Redesigning a Minibinder Against Transmembrane Protein 98

The target is Transmembrane protein 98 from the PVC group of bacteria, possibly only one domain of it. The binder is a minibinder of 84 residues. No assay was run: the structures are models, and every effect on binding described here is a model's prediction.

Target sequence: MVLIALAITSGLYGWIGARAARSLRSVADELCSVRPHIESVANAELPRRAVDVDRAISNMAPALRVLLPVLSRSEKHLSTRGLSHTALYSHVSQILKDIMDFNRKRKLRDADWALGHLKTIRDDASALESICRSL

Starting binder sequence: RRYSADDVEAAVEELEERAREALAEYYADMFENPEEYGLDEEQVDEVTERAEAAIMAKVRRYVEELGPENVDAAARLIEWDLYS

The binder sat against a helical surface of the target. One part was greasy, formed by Ala61, Leu64, Leu68, Pro69, Leu96, Ile99 and Met100. Around it lay many positive charges, among them Arg65, Arg73, Lys76, Arg104, Arg106 and Lys107, with Ser72 and Asn103 offering polar groups.

The binder's third helix did most of the work. Its Trp80 lay across Ala61, Leu64, Arg65, Leu68, Ile99 and Asn103 of the target, with Leu77 beside it on Arg65, Leu68 and Pro69. Binder residues Glu25, Glu79 and Asp81 paired with target arginines, and Arg76 reached Ser72, Leu96, Met100 and Glu75. On helix 2, Tyr62 hydrogen-bonded to Arg65 and Leu66 touched Pro69. In each round, swaps were made to the incumbent, the best design so far, and the result was compared with it.

Round 1 made two swaps, leucine 66 to tyrosine on helix 2 and glutamate 79 to leucine on helix 3. The pair was evaluated for its effect on binding to the target, and the predicted call was unfavorable, so the incumbent stayed. Tyr66 still touched the target's Pro69. Leu79 kept its contact with Met100 but lost the salt bridge to Arg104, and two other binder residues, Glu25 and Tyr83, also let go of that arginine. A greasy side chain is probably a poor neighbor for a positive charge, though the round did not separate the two swaps.

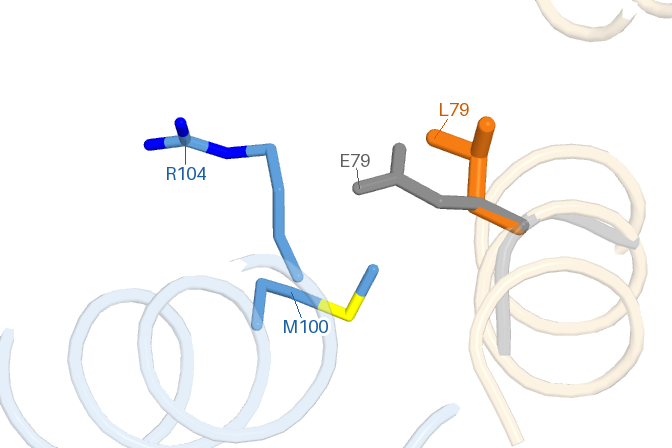
Glutamate 79 to leucine, near the target's Met100 and Arg104, with the old side chain in gray, the new one in orange and the target in blue. These views use one predicted model apiece and draw its polar contacts as dashes; the discussion ignores those that don't recur across predictions.

Round 2 combined leucine 66 to phenylalanine with aspartate 72 to glutamate and alanine 73 to phenylalanine, the last two on helix 3. With these swaps the binder was predicted to bind the target less strongly, and the incumbent stayed. Phe66 kept Pro69, and Glu72 lost a slight contact with Ser72 and Lys76. Phe73 left Pro69 for Ser72, Arg73 and Lys76. Some hydrogen bonds were gained, but Glu25 lost Arg104. The large ring may have been too bulky where alanine had fitted, but the blame could not be assigned.

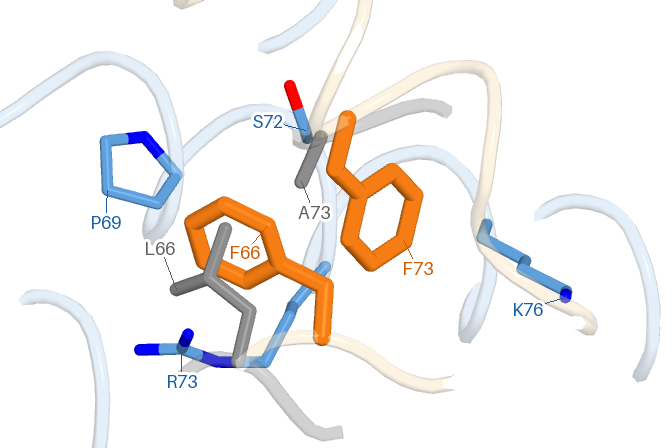
Leucine 66 and alanine 73, both to phenylalanine, near the target's Pro69, Ser72, Arg73 and Lys76.

Round 3 swapped tyrosine 62 to tryptophan and leucine 66 to phenylalanine, both on helix 2. Taken together, the swaps appeared to disfavor binding in the prediction, and they were not kept. Tyr62 had hydrogen-bonded to the target's Arg65, while Trp62 only grazed it. Phe66 again held Pro69. Elsewhere, Glu69 lost its backbone hydrogen bond to Lys76, and Leu77 lost Leu68. Losing tyrosine's hydroxyl probably cost something at Arg65, though Phe66 may have shared in the result.

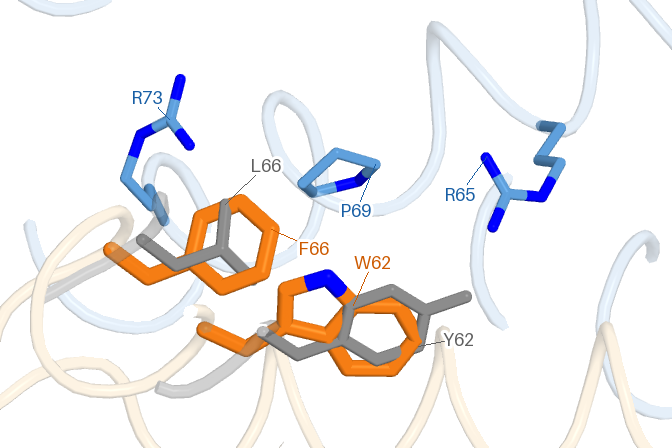
Tyrosine 62 to tryptophan and leucine 66 to phenylalanine, near the target's Arg65, Pro69 and Arg73.

Round 4 swapped arginine 76 to valine and tyrosine 83 to alanine, both on helix 3. Think of the pair as a neutral edit for predicted binding; the incumbent was retained. Val76 gave up Ser72, Leu96 and the salt bridge to the target's Glu75, but kept Met100 and gained Leu68. Ala83 kept Asn103 and lost Arg104. Valine's greasy character may suit Met100 and Leu68, which would offset part of the loss. The contacts alone do not explain why so much could go at so little predicted cost.

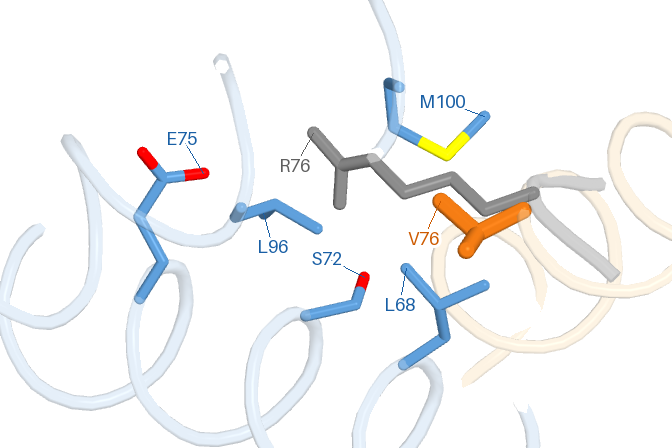
Arginine 76 to valine, near the target's Leu68, Ser72, Glu75, Leu96 and Met100.

Round 5 swapped aspartate 72 to glutamate and glutamate 79 to glutamine. The combination was evaluated for its effect on binding, and the predicted call was neutral, so the incumbent remained. Glu72 again made no lasting contact. Gln79 kept Met100 and lost the salt bridge to Arg104, while its backbone formed a hydrogen bond to Asn103. Glutamine is uncharged but still polar, which may be why it was tolerated beside the arginine.

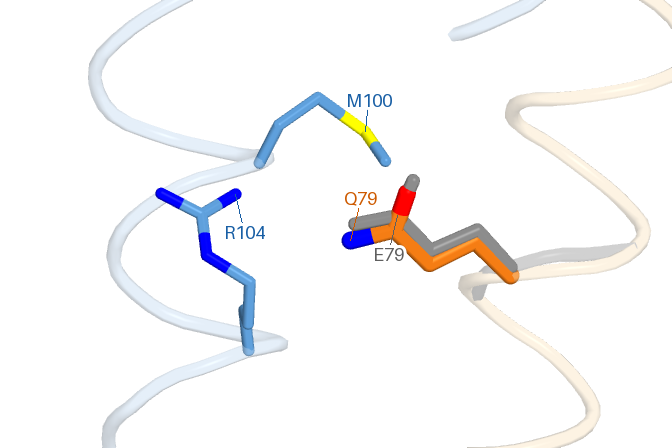
Glutamate 79 to glutamine, near the target's Met100 and Arg104.

Round 6 swapped arginine 76 to lysine and glutamate 79 to aspartate. A binder edited this way was predicted to bind the target more strongly, and it became the new incumbent. Lys76 kept Ser72, Leu96 and Met100 but dropped the salt bridge to Glu75. Asp79 kept both Met100 and its salt bridge to Arg104. Nearby, the binder's Asp72 gained a salt bridge to the target's Lys76, while Tyr83 lost its hydrogen bond to Arg104. Both swaps preserved charge, which probably let the main contacts survive; the gain belongs to the pair.

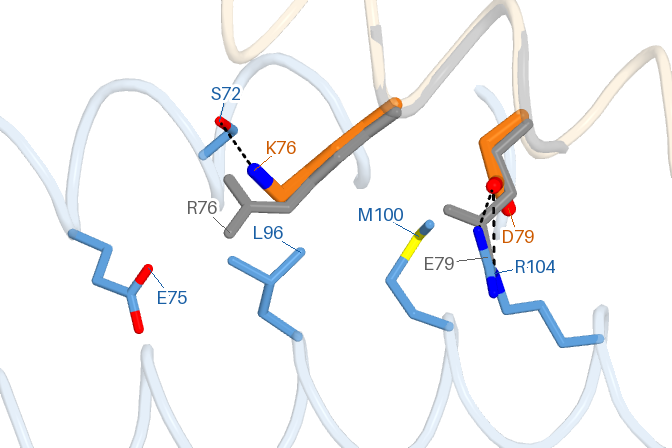
Arginine 76 to lysine and glutamate 79 to aspartate, near the target's Ser72, Glu75, Leu96, Met100 and Arg104.

Round 7 swapped glutamate 25 to aspartate on helix 1 and asparagine 70 to aspartate in the loop before helix 3. Taken together, they appeared binding-neutral in the prediction, and the incumbent held. Asp25 lost the salt bridge to Arg104, perhaps because its side chain is shorter. Asp70 stayed against Arg73, and Glu69 regained its backbone hydrogen bond to Lys76.

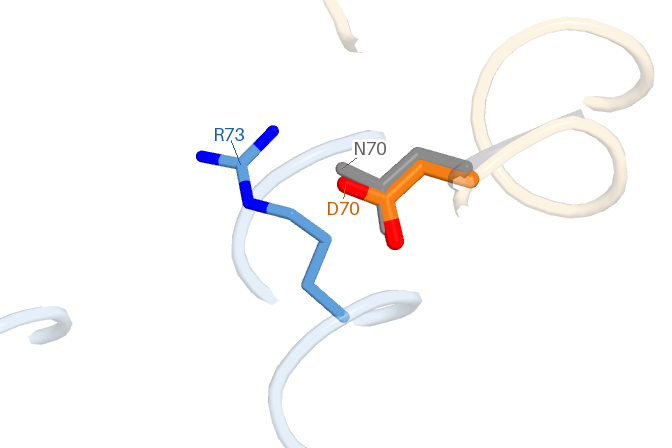
Asparagine 70 to aspartate, near the target's Arg73.

Round 8 swapped asparagine 70 to aspartate and tyrosine 83 to tryptophan. Think of these as a neutral edit for predicted binding; neither was carried forward. Asp70 stayed on Arg73, and Trp83 covered the same Asn103 and Arg104 that Tyr83 had. Both are large aromatic residues, so one could plausibly stand in for the other.

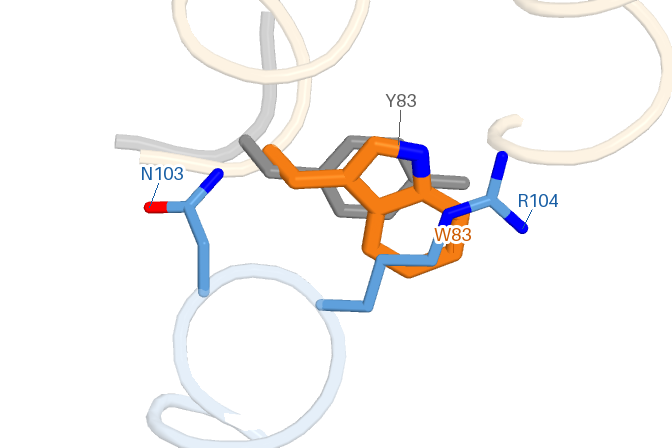
Tyrosine 83 to tryptophan, near the target's Asn103 and Arg104.

Round 9 used the same two swaps and added proline 34 to leucine, in the loop after helix 1. The set was evaluated for its effect on binding, and the predicted call was favorable, making it the new incumbent. Compared with round 8, the extra ingredient was Leu34, yet it touched nothing on the target. Its loop neighbors Asn33 and Glu36 gained contact with Leu108, while Lys76 lost Ser72. Removing proline's rigid ring may have let the loop settle differently, an indirect effect that the contacts suggest but do not prove.

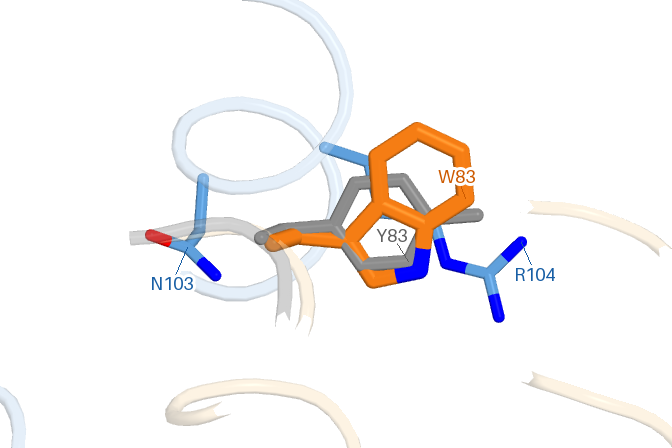
Tyrosine 83 to tryptophan in the round 9 design, near the target's Asn103 and Arg104.

Round 10 swapped arginine 18 to lysine on helix 1, aspartate 79 to glutamate, and tryptophan 83 to tyrosine. With these swaps the binder was predicted to bind just as strongly, so the incumbent stayed. Residue 18 faced no target residue before or after. Glu79 kept Met100 but lost the salt bridge to Arg104, and Tyr83 held Asn103 and Arg104 as Trp83 had. Retaining an acid at 79 and an aromatic ring at 83 probably limited the damage.

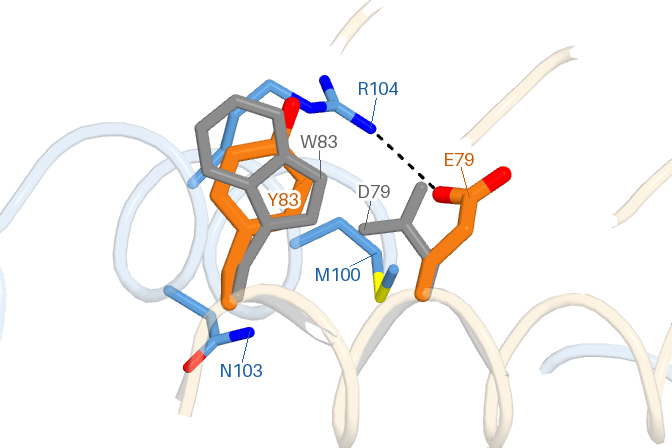
Aspartate 79 to glutamate and tryptophan 83 to tyrosine, near the target's Met100, Asn103 and Arg104.

Round 11 swapped leucine 66 to glutamate, aspartate 70 to lysine and alanine 73 to lysine. Taken together, these appeared to disfavor binding by a large margin in the prediction, and the incumbent stayed. The model could not settle on a way for this variant to dock, so it had no new contacts to read. Before, Leu66 and Ala73 had met Pro69, and Asp70 had met Arg73. Two new lysines near the target's Arg73 and Lys76 probably brought like charges together, but no single swap can be blamed.

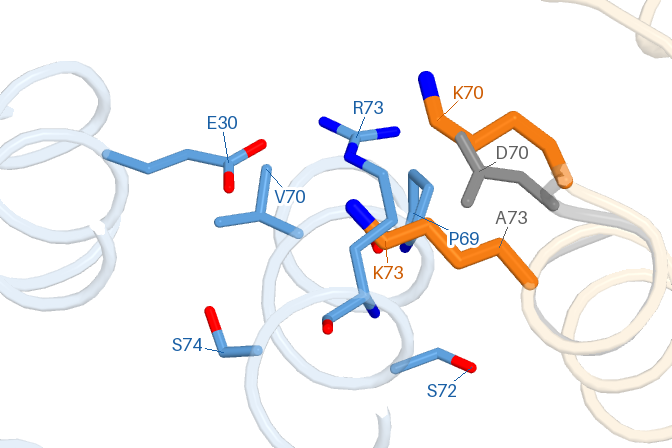
Aspartate 70 and alanine 73, both to lysine, laid onto the earlier design's pose near the target's Pro69, Ser72 and Arg73.

Round 12 swapped glutamate 25 to aspartate and aspartate 72 to glutamate. Think of the pair as an upgrade to predicted binding; it became the new incumbent. Asp25 this time kept the salt bridge to Arg104. Glu72 exchanged its salt bridge with Lys76 for a light touch on Ser72, and Ser84 gained a backbone hydrogen bond to Lys107. Both swaps conserved negative charge, which suits this positive surface, but the contacts do not clearly explain the gain.

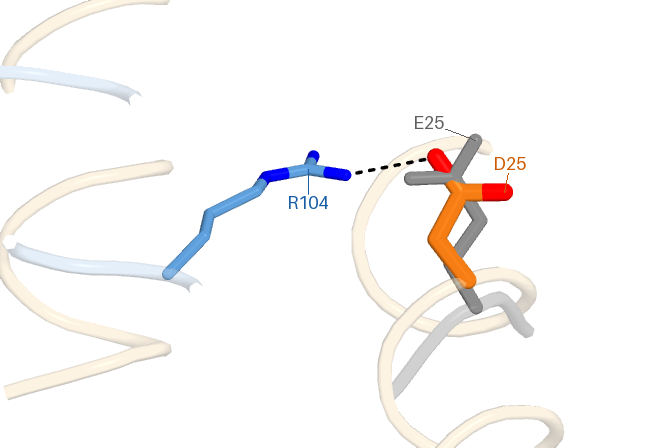
Glutamate 25 to aspartate, near the target's Arg104.

Round 13 swapped alanine 73 to methionine and aspartate 81 to glutamate, both on helix 3. The pair was evaluated for its effect on binding, and the predicted call was strongly unfavorable; the incumbent stayed. Again the model found no dependable placement. Ala73 had touched Pro69 and hydrogen-bonded to Ser72 through its backbone, and Asp81 had paired with Arg65. Methionine's extra length may have crowded the contact at Pro69, but the longer acid at 81 could also have contributed.

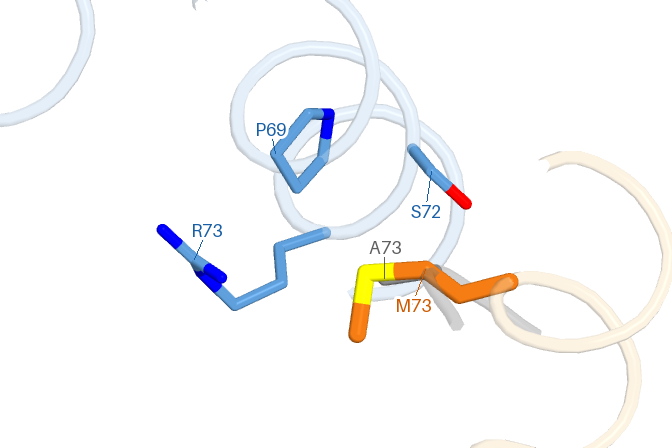
Alanine 73 to methionine, near the target's Pro69, Ser72 and Arg73.

Round 14 swapped glutamate 36 to proline, in the loop after helix 1, and serine 84 to histidine at the binder's end. Edited this way, the binder was predicted to bind far less strongly, and the swaps were dropped. Pro36 lost its slight contact with Leu108, and Asn33 and Tyr37 lost theirs too. His84 kept its hydrogen bond to Asn103, but the backbone bond to Lys107 went. Proline's rigidity probably disturbed the loop, though histidine's share is unknown.

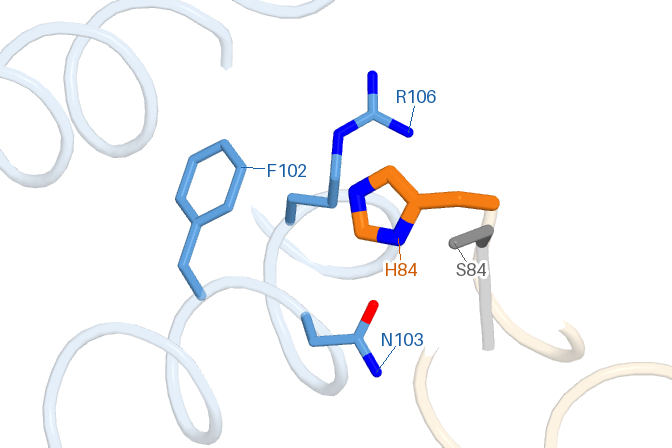
Serine 84 to histidine, near the target's Phe102, Asn103 and Arg106.

Round 15 swapped aspartate 29 to serine on helix 1, alanine 73 to glycine and aspartate 79 to alanine. Taken together, they appeared to disfavor binding by a wide margin in the prediction, and the incumbent stayed. Ser29 still brushed Leu108. Gly73 kept only faint contact with Pro69 and Ser72, and Ala79 lost the salt bridge to Arg104 and most of its hold on Met100. The lost side chains probably left too little surface and charge, with the shares unresolved.

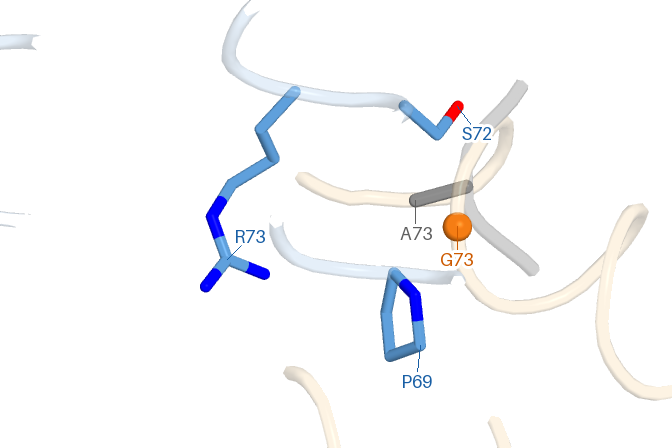
Alanine 73 to glycine, near the target's Pro69, Ser72 and Arg73.

Round 16 swapped glutamate 36 to aspartate and alanine 73 to glutamine. Think of the pair as a severe downgrade to predicted binding; the incumbent stayed. Asp36 touched Leu108 as lightly as before. Gln73 still met Pro69 and added Arg73, but lost the backbone hydrogen bond to Ser72, while Asp70 released Arg73 and Lys76 released Leu96. A longer, polar side chain probably fits poorly against Pro69, although the pair was not separated.

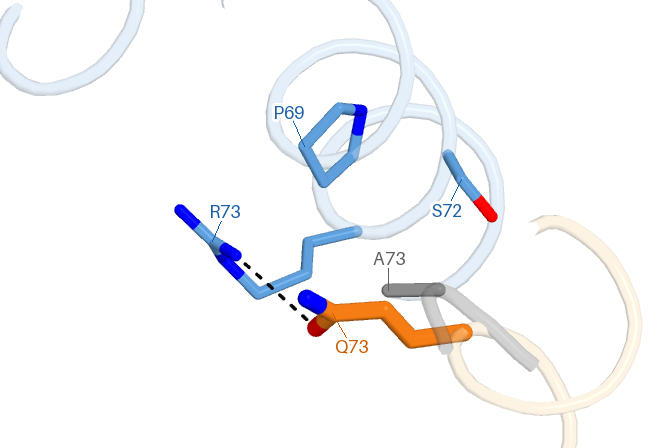
Alanine 73 to glutamine, near the target's Pro69, Ser72 and Arg73.

Round 17 swapped tryptophan 80 and tryptophan 83, both on helix 3, to phenylalanine. The double swap was evaluated for its effect on binding, and the predicted call was strongly unfavorable, so it was not kept. Phe80 lost Ala61, Ile99 and its backbone hydrogen bond to Asn103. Phe83 kept Asn103 but lost Arg104 and the backbone bond to Lys107. Phenylalanine is smaller than tryptophan, so it probably covered less of the target; the two positions were not tested apart.

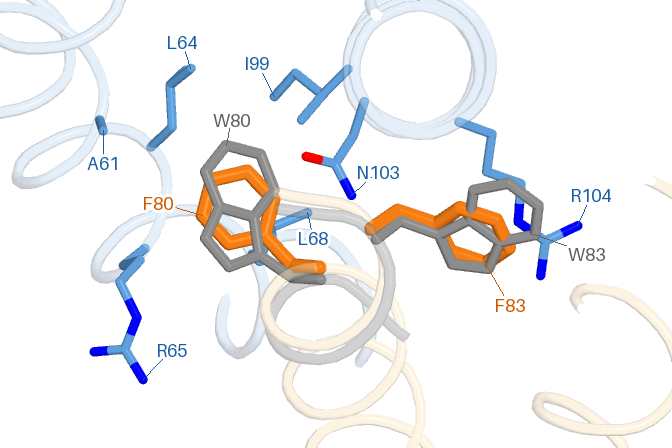
Tryptophans 80 and 83 to phenylalanine, near the target's Ala61, Leu64, Arg65, Leu68, Ile99, Asn103 and Arg104.

The best design overall was the incumbent from round 12, predicted to bind far better than the start. It carried Asp25, Leu34, Asp70, Glu72, Lys76, Asp79 and Trp83.

Best binder sequence: RRYSADDVEAAVEELEERAREALADYYADMFENLEEYGLDEEQVDEVTERAEAAIMAKVRRYVEELGPEDVEAAAKLIDWDLWS

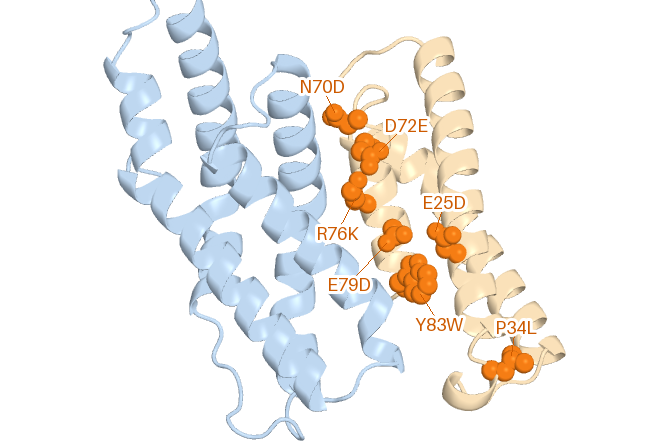
The whole final complex, with the target in pale blue, the binder in pale orange and the side chains that differ from the start shown as orange spheres.

What, then, does this target want from a binder? The predictions favor a broad aromatic residue at 80, where tryptophan covers the greasy patch, supported by Leu77. They favor leucine at 66 and alanine at 73 against Pro69: every replacement tried at either position came in a losing round, though always with company. Around that core, acids suit the target's arginines. Aspartate or glutamate served at 25 and 79, and Asp81 is best left to pair with Arg65. Glutamine at 79 was tolerated, whereas leucine and alanine appeared only in losing combinations.

Position 76 accepted lysine, and even valine at no clear cost. Position 83 took tyrosine or tryptophan about equally, and alanine was tolerated in the starting design. Tyr62 is worth keeping for its hydrogen bond to Arg65. At 70, asparagine and aspartate both worked, while lysine featured only in a failed set. Leucine at 34 seems helpful, probably through the loop that reaches Leu108, and proline at 36 is a risk. Above all, the predictions advise against adding positive charge near Arg73 and Lys76, or bulk at position 73.